Shaping a minibinder against a CPCC family protein from Enterobacter cloacae

The target is a CPCC family cysteine-rich protein from Enterobacter cloacae, possibly one domain of it. The site is mostly an acidic helix and the loop that follows it.

Target sequence: MEQAMMNNGSYPCPCCANKTIDEPGCYEICPVCGWEDDPVQSADPDFSGGANSPSLNEAKRAFNEQYLRLSLQRALLGNVTPNIRAVITELSGKNISLLFYFEGEVDDDDEELASVIETEIIADFDDDFTVDTIVQRLDYPQRIKNTNGLLVYLRKE

Starting binder, 67 residues: NMSKEEEYEEMKEFMDSFIAEQEEEQEELIEELGEEEAEETPEFQRTVRAMRHLQQKFREKVEELLQ

The two are predicted to dock like this:
Amino acid sequence: MEQAMMNNGSYPCPCCANKTIDEPGCYEICPVCGWEDDPVQSADPDFSGGANSPSLNEAKRAFNEQYLRLSLQRALLGNVTPNIRAVITELSGKNISLLFYFEGEVDDDDEELASVIETEIIADFDDDFTVDTIVQRLDYPQRIKNTNGLLVYLRKE
Amino acid sequence: NMSKEEEYEEMKEFMDSFIAEQEEEQEELIEELGEEEAEETPEFQRTVRAMRHLQQKFREKVEELLQ
Repeated sequence: MEQAMMNNGSYPCPCCANKTIDEPGCYEICPVCGWEDDPVQSADPDFSGGANSPSLNEAKRAFNEQYLRLSLQRALLGNVTPNIRAVITELSGKNISLLFYFEGEVDDDDEELASVIETEIIADFDDDFTVDTIVQRLDYPQRIKNTNGLLVYLRKE
Repeated sequence: NMSKEEEYEEMKEFMDSFIAEQEEEQEELIEELGEEEAEETPEFQRTVRAMRHLQQKFREKVEELLQ
């Protein structure tokens, strides 16, 4: 909740960037994401099997994916309408994709809603992230497509 | 069937309302923490990014509308 206001460290965690580290490279464990600050893994971010089983790059990817899922869950609070059938997201590098499936004609109100959700999500990430949003009509009983991404909302039929 | 003028006004009203909500959140943080401390919070920084993003989207949509 108040991570930056309650930040007791002077240095950012290599994985999540929260200021939770007092002395870099001294194997401190970040209380936000659990990354143990192994200087070998920091110097070689693809190295697995140090103090942490995953590499730093793998851990960053996993953290950002979970953060994205939580960000979208928050953005959906108060913004789910009856004609949204599914919301799917995917993180590729620093590119976020959003896919909305709607029941019926996609109107201006639906597009504005998608823009609100998109904006609330991208605002949770640093400026080097980008977002692409696609809205599509897909009427029940057609099945939801492209479920390889993170399916965050699915309407009960 | 919505005219270009009506479409512009609808988009502007939407953007203005969103901006006002972000500014209200900023004012609440400033009142709670003081301006300097509020501006360093993740919540405040989030509002800045949100407003910037929507303003950029609005600019792009207006350019498309005028083409």

The target helix presents D108, D109 and E112 at one end, S115, V116, E118 and T119 in the middle, and E120, I122, A123 and D124 at the other end, before loop residues F125 and D127. The binder meets it mainly with helices 1 and 3. All structures here are computer models, and their binding effects are predicted rather than measured. Each round changes the binder and compares the result with the working design, the best one so far.

Round 1 makes the change R46->E in helix 3, and the target is predicted to find this binder a far looser partner. R46 forms a salt bridge with target D124, hydrogen-bonds to the backbone of E120 and rests against E120 and A123. With glutamate, the model cannot place the binder reliably. The likely reason is that a negative charge now faces two acids and has no hydrogen bond to donate. R46 stays.

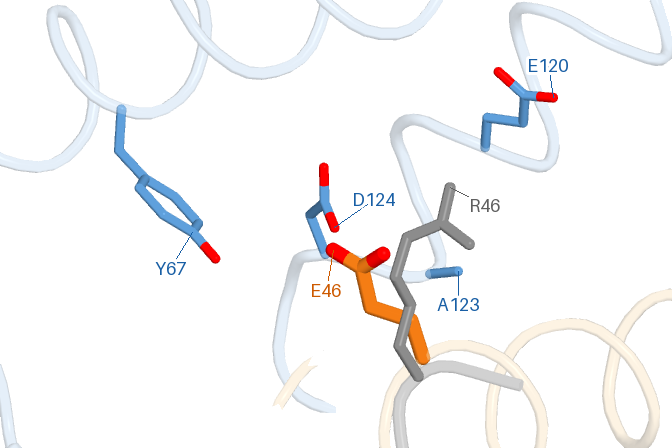
R46->E laid onto the earlier pose near target E120, A123 and D124, with the old side chain gray, the new one orange and target residues blue. Dashes in these pictures mark polar contacts in a single prediction; the description keeps to bonds found in a majority of the models.

Carrying H53->R in round 2, the binder is predicted to bind far worse than the working design. H53, in helix 3, hydrogen-bonds to target E118 and lies against T119 and I122. Arginine might seem a natural partner for E118, yet no dependable complex emerges. Perhaps this spot suits a compact ring better than a long charged chain. H53 is kept.

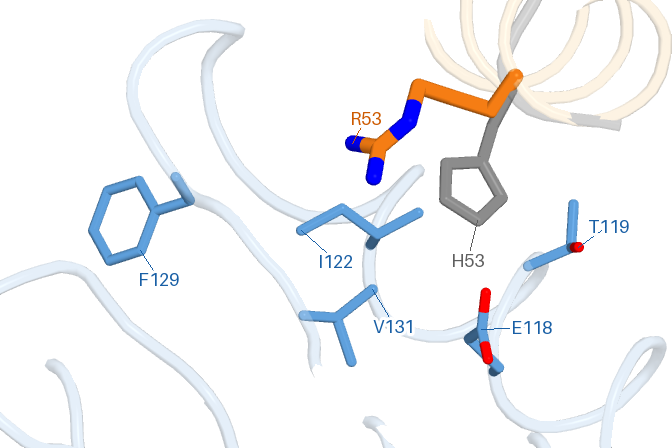
H53->R laid onto the earlier pose near target E118, T119 and I122.

In round 3, E10->K likely leaves complex formation about the same. E10, in helix 1, sits close to the like charges of target D108, D109 and E112. Lysine touches D108 and forms a salt bridge with D109. Trading repulsion for attraction looks helpful, so the contacts do not explain the flat result. The change is not carried forward.

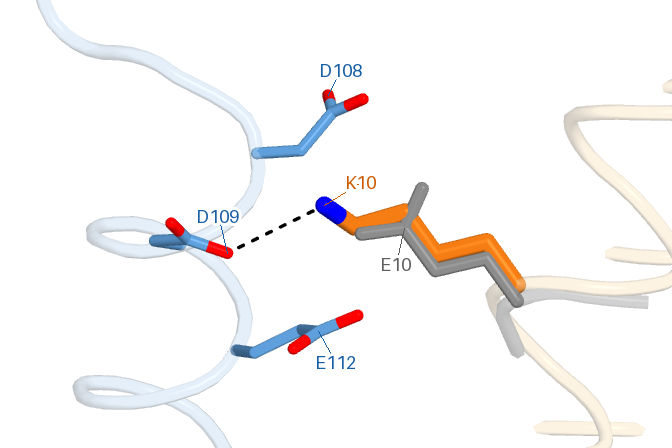
E10->K beside target D108, D109 and E112.

If F18->N and R46->N are introduced together in round 4, the target is expected to hold the binder far more loosely. F18, in helix 1, loses the ring that covers target T119, and the short, neutral asparagine at 46 cannot supply a salt bridge to D124. The binder's placement becomes uncertain, and either change could be responsible. Both are dropped.

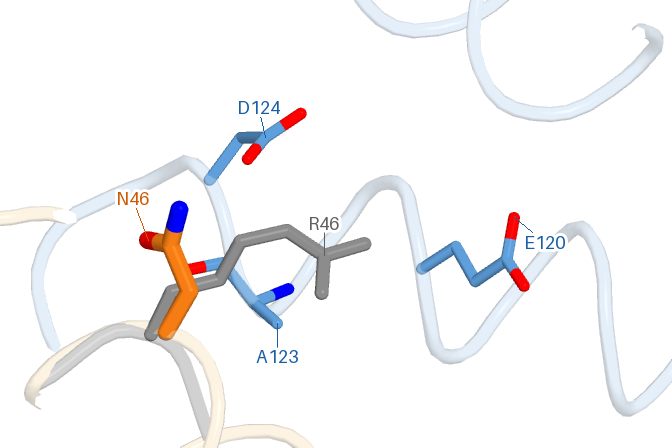
R46->N laid onto the earlier pose near target E120, A123 and D124.

With M2->R, A50->F and H53->M in round 5, predicted binding is far worse. The binder's M2, in a loop, only grazes target D108, and A50 in helix 3 lightly meets T119 and A123. The variant has no trustworthy pose. Phenylalanine may crowd the space that alanine occupies, and methionine cannot repeat the hydrogen bond from H53 to E118, but the effects cannot be separated. None is kept.

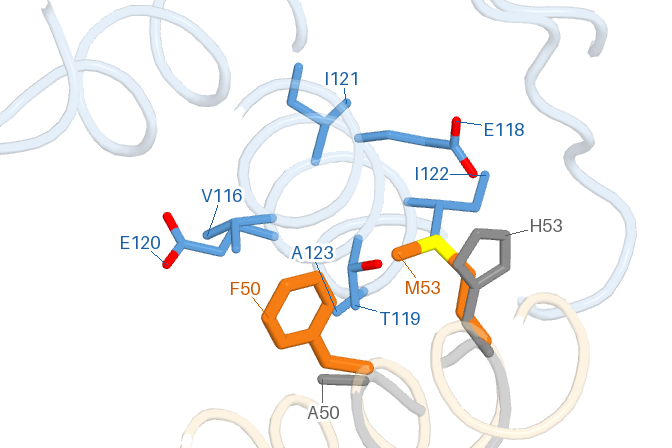
H53->M and A50->F laid onto the earlier pose near target E118, T119, I122 and A123.

Round 6 pairs F14->V with R46->E, which likely disfavors complex formation strongly. F14, in helix 1, spreads over target E112, S115 and V116, an area valine would struggle to cover. Again no clear pose is found. Since R46->E has that effect alone, this round says little about F14, and the working design stands.

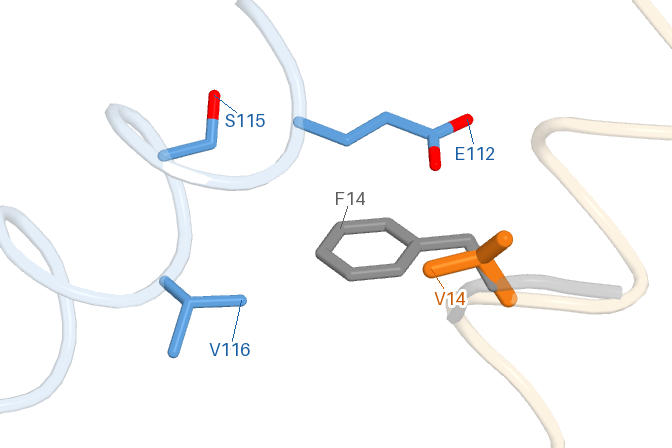
F14->V laid onto the earlier pose near target E112, S115 and V116.

If round 7 brings in E40->N, R49->S and K61->R, the modelled partnership becomes far looser. E40 in helix 2 and K61 in helix 3 merely brush target A4 and E111, respectively. R49, in helix 3, does more: it leans on A123 and hydrogen-bonds to the backbone of A123 and F125. Serine is probably too short to do this, making it the main suspect for the loss of a reliable pose, though it is not tested alone. All three are discarded.

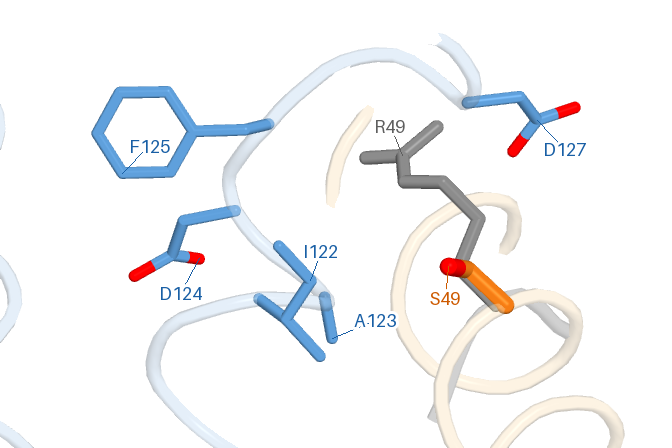
R49->S laid onto the earlier pose near target A123, D124 and F125.

Carrying T41->I and E43->R in round 8, the binder is computed to bind far worse. T41, in the loop before helix 3, has no lasting target contact, and E43 only skims target E2. These contacts do not explain why the model can no longer settle on a complex. One possibility is that the changes disturb the start of helix 3, since threonine often caps a helix and a nearby glutamate stabilizes its first turn. Neither is kept.

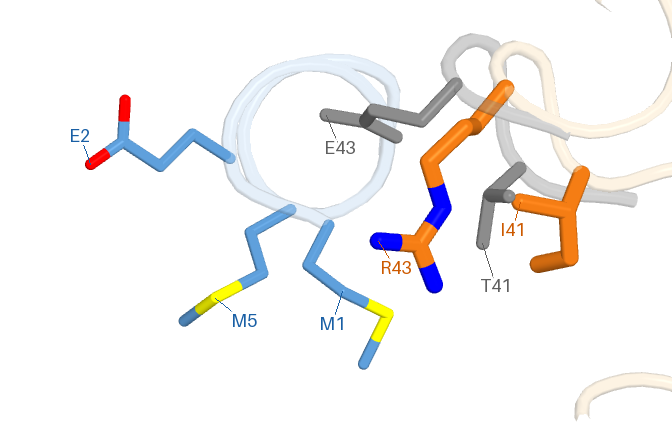
T41->I and E43->R near target M1, E2 and M5.

In round 9, E10->R with Q22->Y likely favors complex formation. Where E10 faced like charges, R10 lies against target D108 and forms salt bridges with D108 and E112. Q22, in helix 1, had no regular contact, whereas Y22 rests on T119 and hydrogen-bonds to E120. Elsewhere, binder F18 gains contact with V116, and R46 gains a salt bridge with E120. Because lysine at 10 made little difference, charge reversal alone is probably not the explanation. The gain could come from arginine's broader charged group, from the tyrosine, or from both. The pair enters the working design.

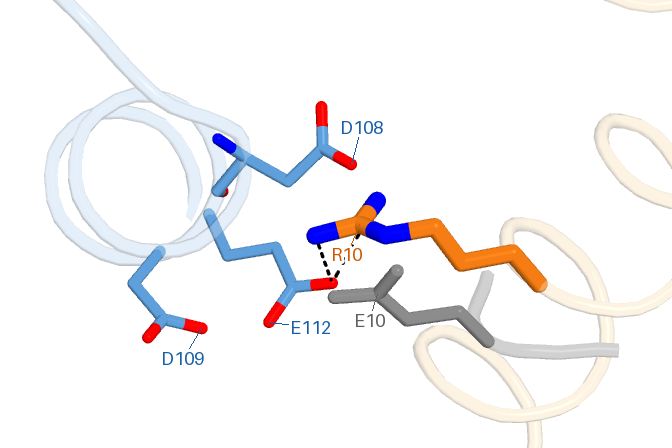
E10->R beside target D108, D109 and E112.

If R46->S and R52->S go into this design in round 10, the target is predicted to find it a far looser partner. R46 now bridges to target E120 and D124, and R52, also in helix 3, bridges to D127. Two small neutral side chains cannot replace those ion pairs, and no convincing pose remains. The result fits the earlier losses at 46 but does not isolate position 52. Both arginines stay.

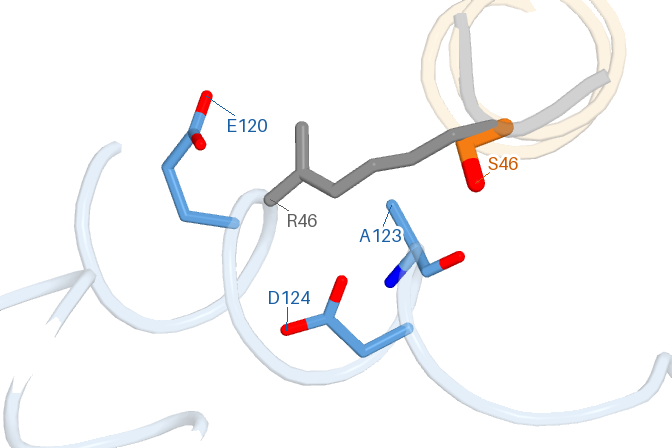
R46->S laid onto the earlier pose near target E120, A123 and D124.

With R10->Y, R46->Y and A50->Q in round 11, the binder is expected to bind far worse than the working design. The tyrosines remove positive charge opposite both ends of the target helix, at D108 and E112 and at E120 and D124. Glutamine adds bulk close to T119 and A123. Any of these could account for the unresolved pose, and the set is dropped.

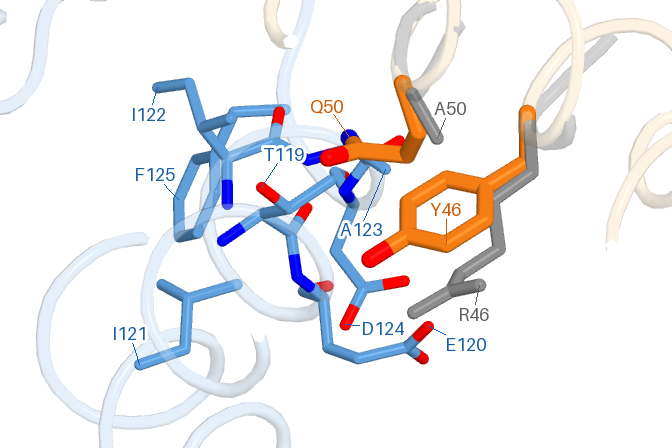
R46->Y and A50->Q laid onto the earlier pose near target T119, E120, A123 and D124.

Round 12 combines E13->D, F18->L and E63->A, which likely favors the complex. Position 13 in helix 1 and position 63 in helix 3 make no persistent target contact before or after. F18 touched target V116 and T119, while L18 keeps only V116, and binder Y22 now also packs against E120. The smaller hydrophobic side chain may let the neighboring tyrosine settle more closely, though the other two changes could act through the binder's own fold. All three are carried forward.

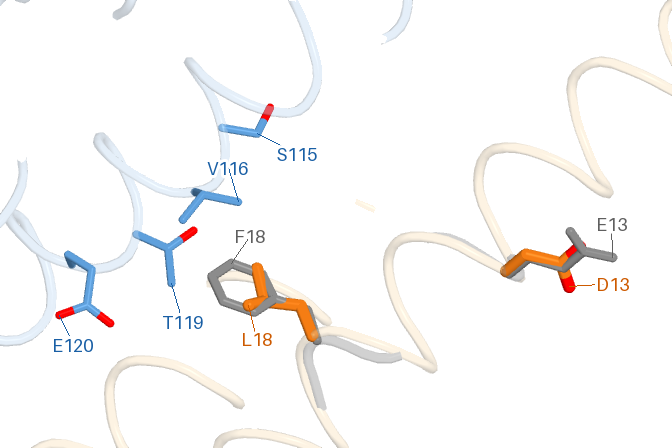
F18->L and E13->D with target S115, V116, T119 and E120.

If Y22->H, R49->I and K57->H are made in round 13, the predicted association is far looser. Histidine at 22 has less reach than the tyrosine that meets target T119 and E120. Isoleucine's side chain cannot hydrogen-bond to the backbone of A123 and F125. Histidine at 57, in helix 3, is mostly neutral and a poor substitute for the lysine paired with E118. The model finds no secure placement, the blame cannot be divided, and the working design is unchanged.

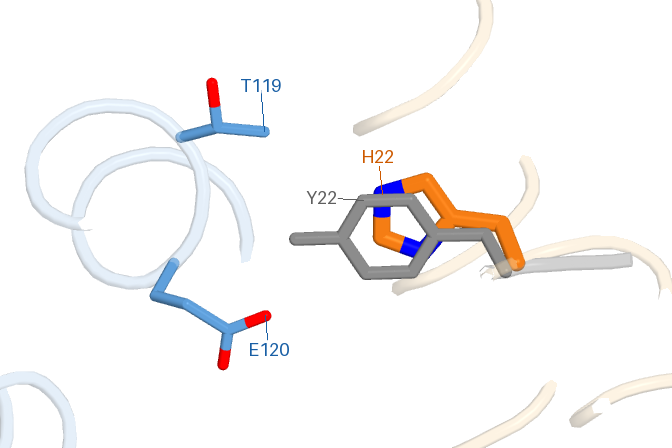
Y22->H laid onto the earlier pose near target T119 and E120.

Carrying E7->R in round 14, the binder is predicted to bind better. E7, about a turn from R10 in helix 1, had no stable target contact. R7 forms a salt bridge with target D108, and binder H53 also gains packing against E118. As this change stands alone, the gain belongs to it, plausibly because a second arginine complements the acidic cluster. R7 joins the working design.

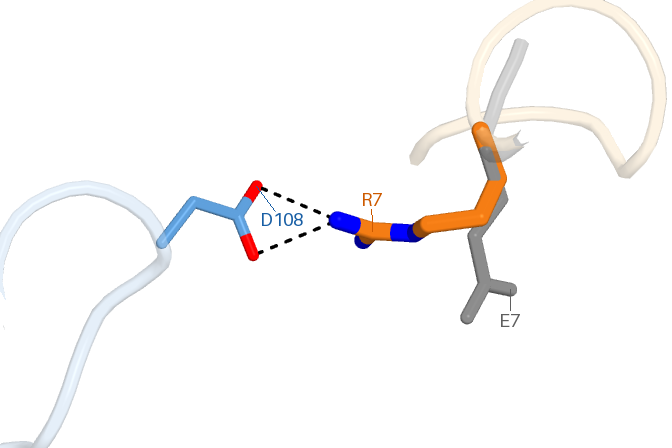
E7->R beside target D108.

In round 15, R52->H likely leaves complex formation essentially unaffected. The salt bridge to target D127 disappears, and histidine finds no regular partner. That bridge therefore seems to contribute little, which also points to R46 as the more probable cause of the loss in round 10. With nothing gained, R52 stays.

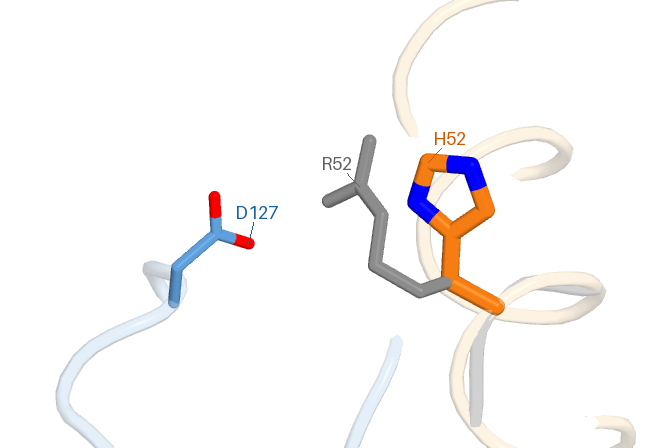
R52->H near target D127.

If P42->K, R49->K and K57->H are combined in round 16, the target is expected to find the binder a looser partner. P42, at the start of helix 3, rested on target E2, whereas K42 just grazes target N7. K49 keeps the contact with A123 and the hydrogen bond to the F125 backbone, but loses the one to the A123 backbone. H57 trades packing and a salt bridge with E118 for a hydrogen bond to S115. These partial replacements may add up to the decline, and none is adopted.

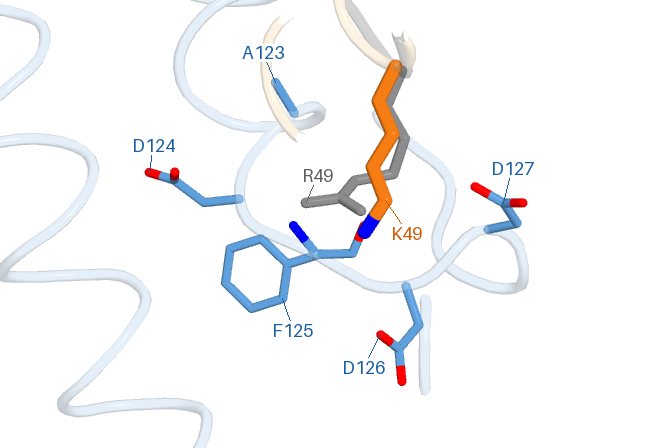
R49->K beside target A123, D124 and F125.

With Y22->R, R46->T and R52->K in round 17, modelled binding is worse. R22 only brushes target T119 and E120, giving up the tyrosine's packing and hydrogen bond. T46 still touches A123 and avoids the like charge of target R74, but loses the backbone hydrogen bond and both salt bridges. K52 preserves the bridge to D127, so positions 22 and 46 are the likelier causes. The changes are set aside.

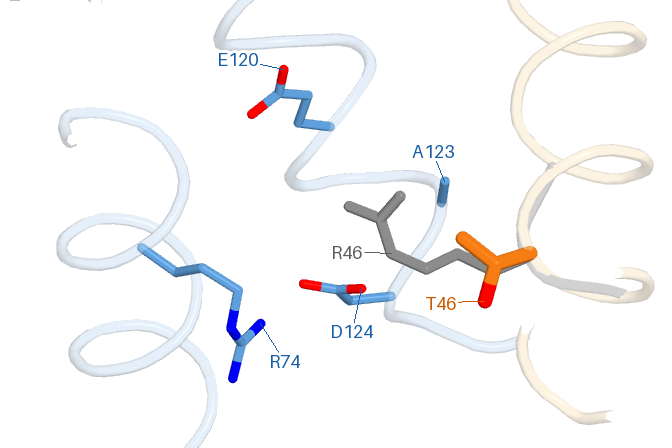
R46->T among target R74, E120, A123 and D124.

The best design overall is the one from round 14, carrying E7->R, E10->R, E13->D, F18->L, Q22->Y and E63->A. It is predicted to bind far better than the starting binder, and its interface is modelled with confidence.

Final binder: NMSKEERYERMKDFMDSLIAEYEEEQEELIEELGEEEAEETPEFQRTVRAMRHLQQKFREKVAELLQ

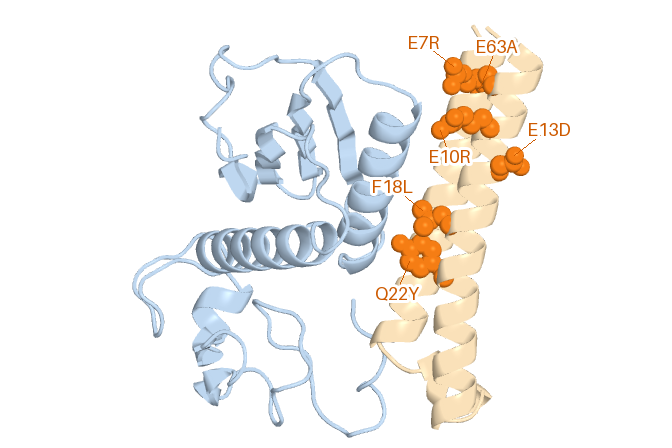
The whole final complex, with the target pale blue, the binder pale orange and side chains that differ from the start as orange spheres.

The predictions favor a binder with positive charge at both ends of the target's acidic helix and close packing between them. At one end, arginines at binder positions 7 and 10 meet target D108, D109 and E112, with the clearest evidence for R7. At the other, R46 engages E120 and D124, and R49 donates hydrogen bonds to the backbone of A123 and F125. Every variant replacing either fares worse, though only R46 is tested alone. Position 52, opposite D127, is more forgiving.

In the middle, the favored design has hydrophobic F14 and L18 against target V116, L54 against T119, and Y22 offering a ring to T119 and a hydroxyl to E120. Compact H53 and positive K57 share E118. The predictions argue against an acid at 46 or an arginine at 53, so added positive charge has to fit its place. On the weaker evidence of combined changes, they also discourage short or uncharged side chains at 46 and 49, bulk at 50, and alterations around the start of helix 3.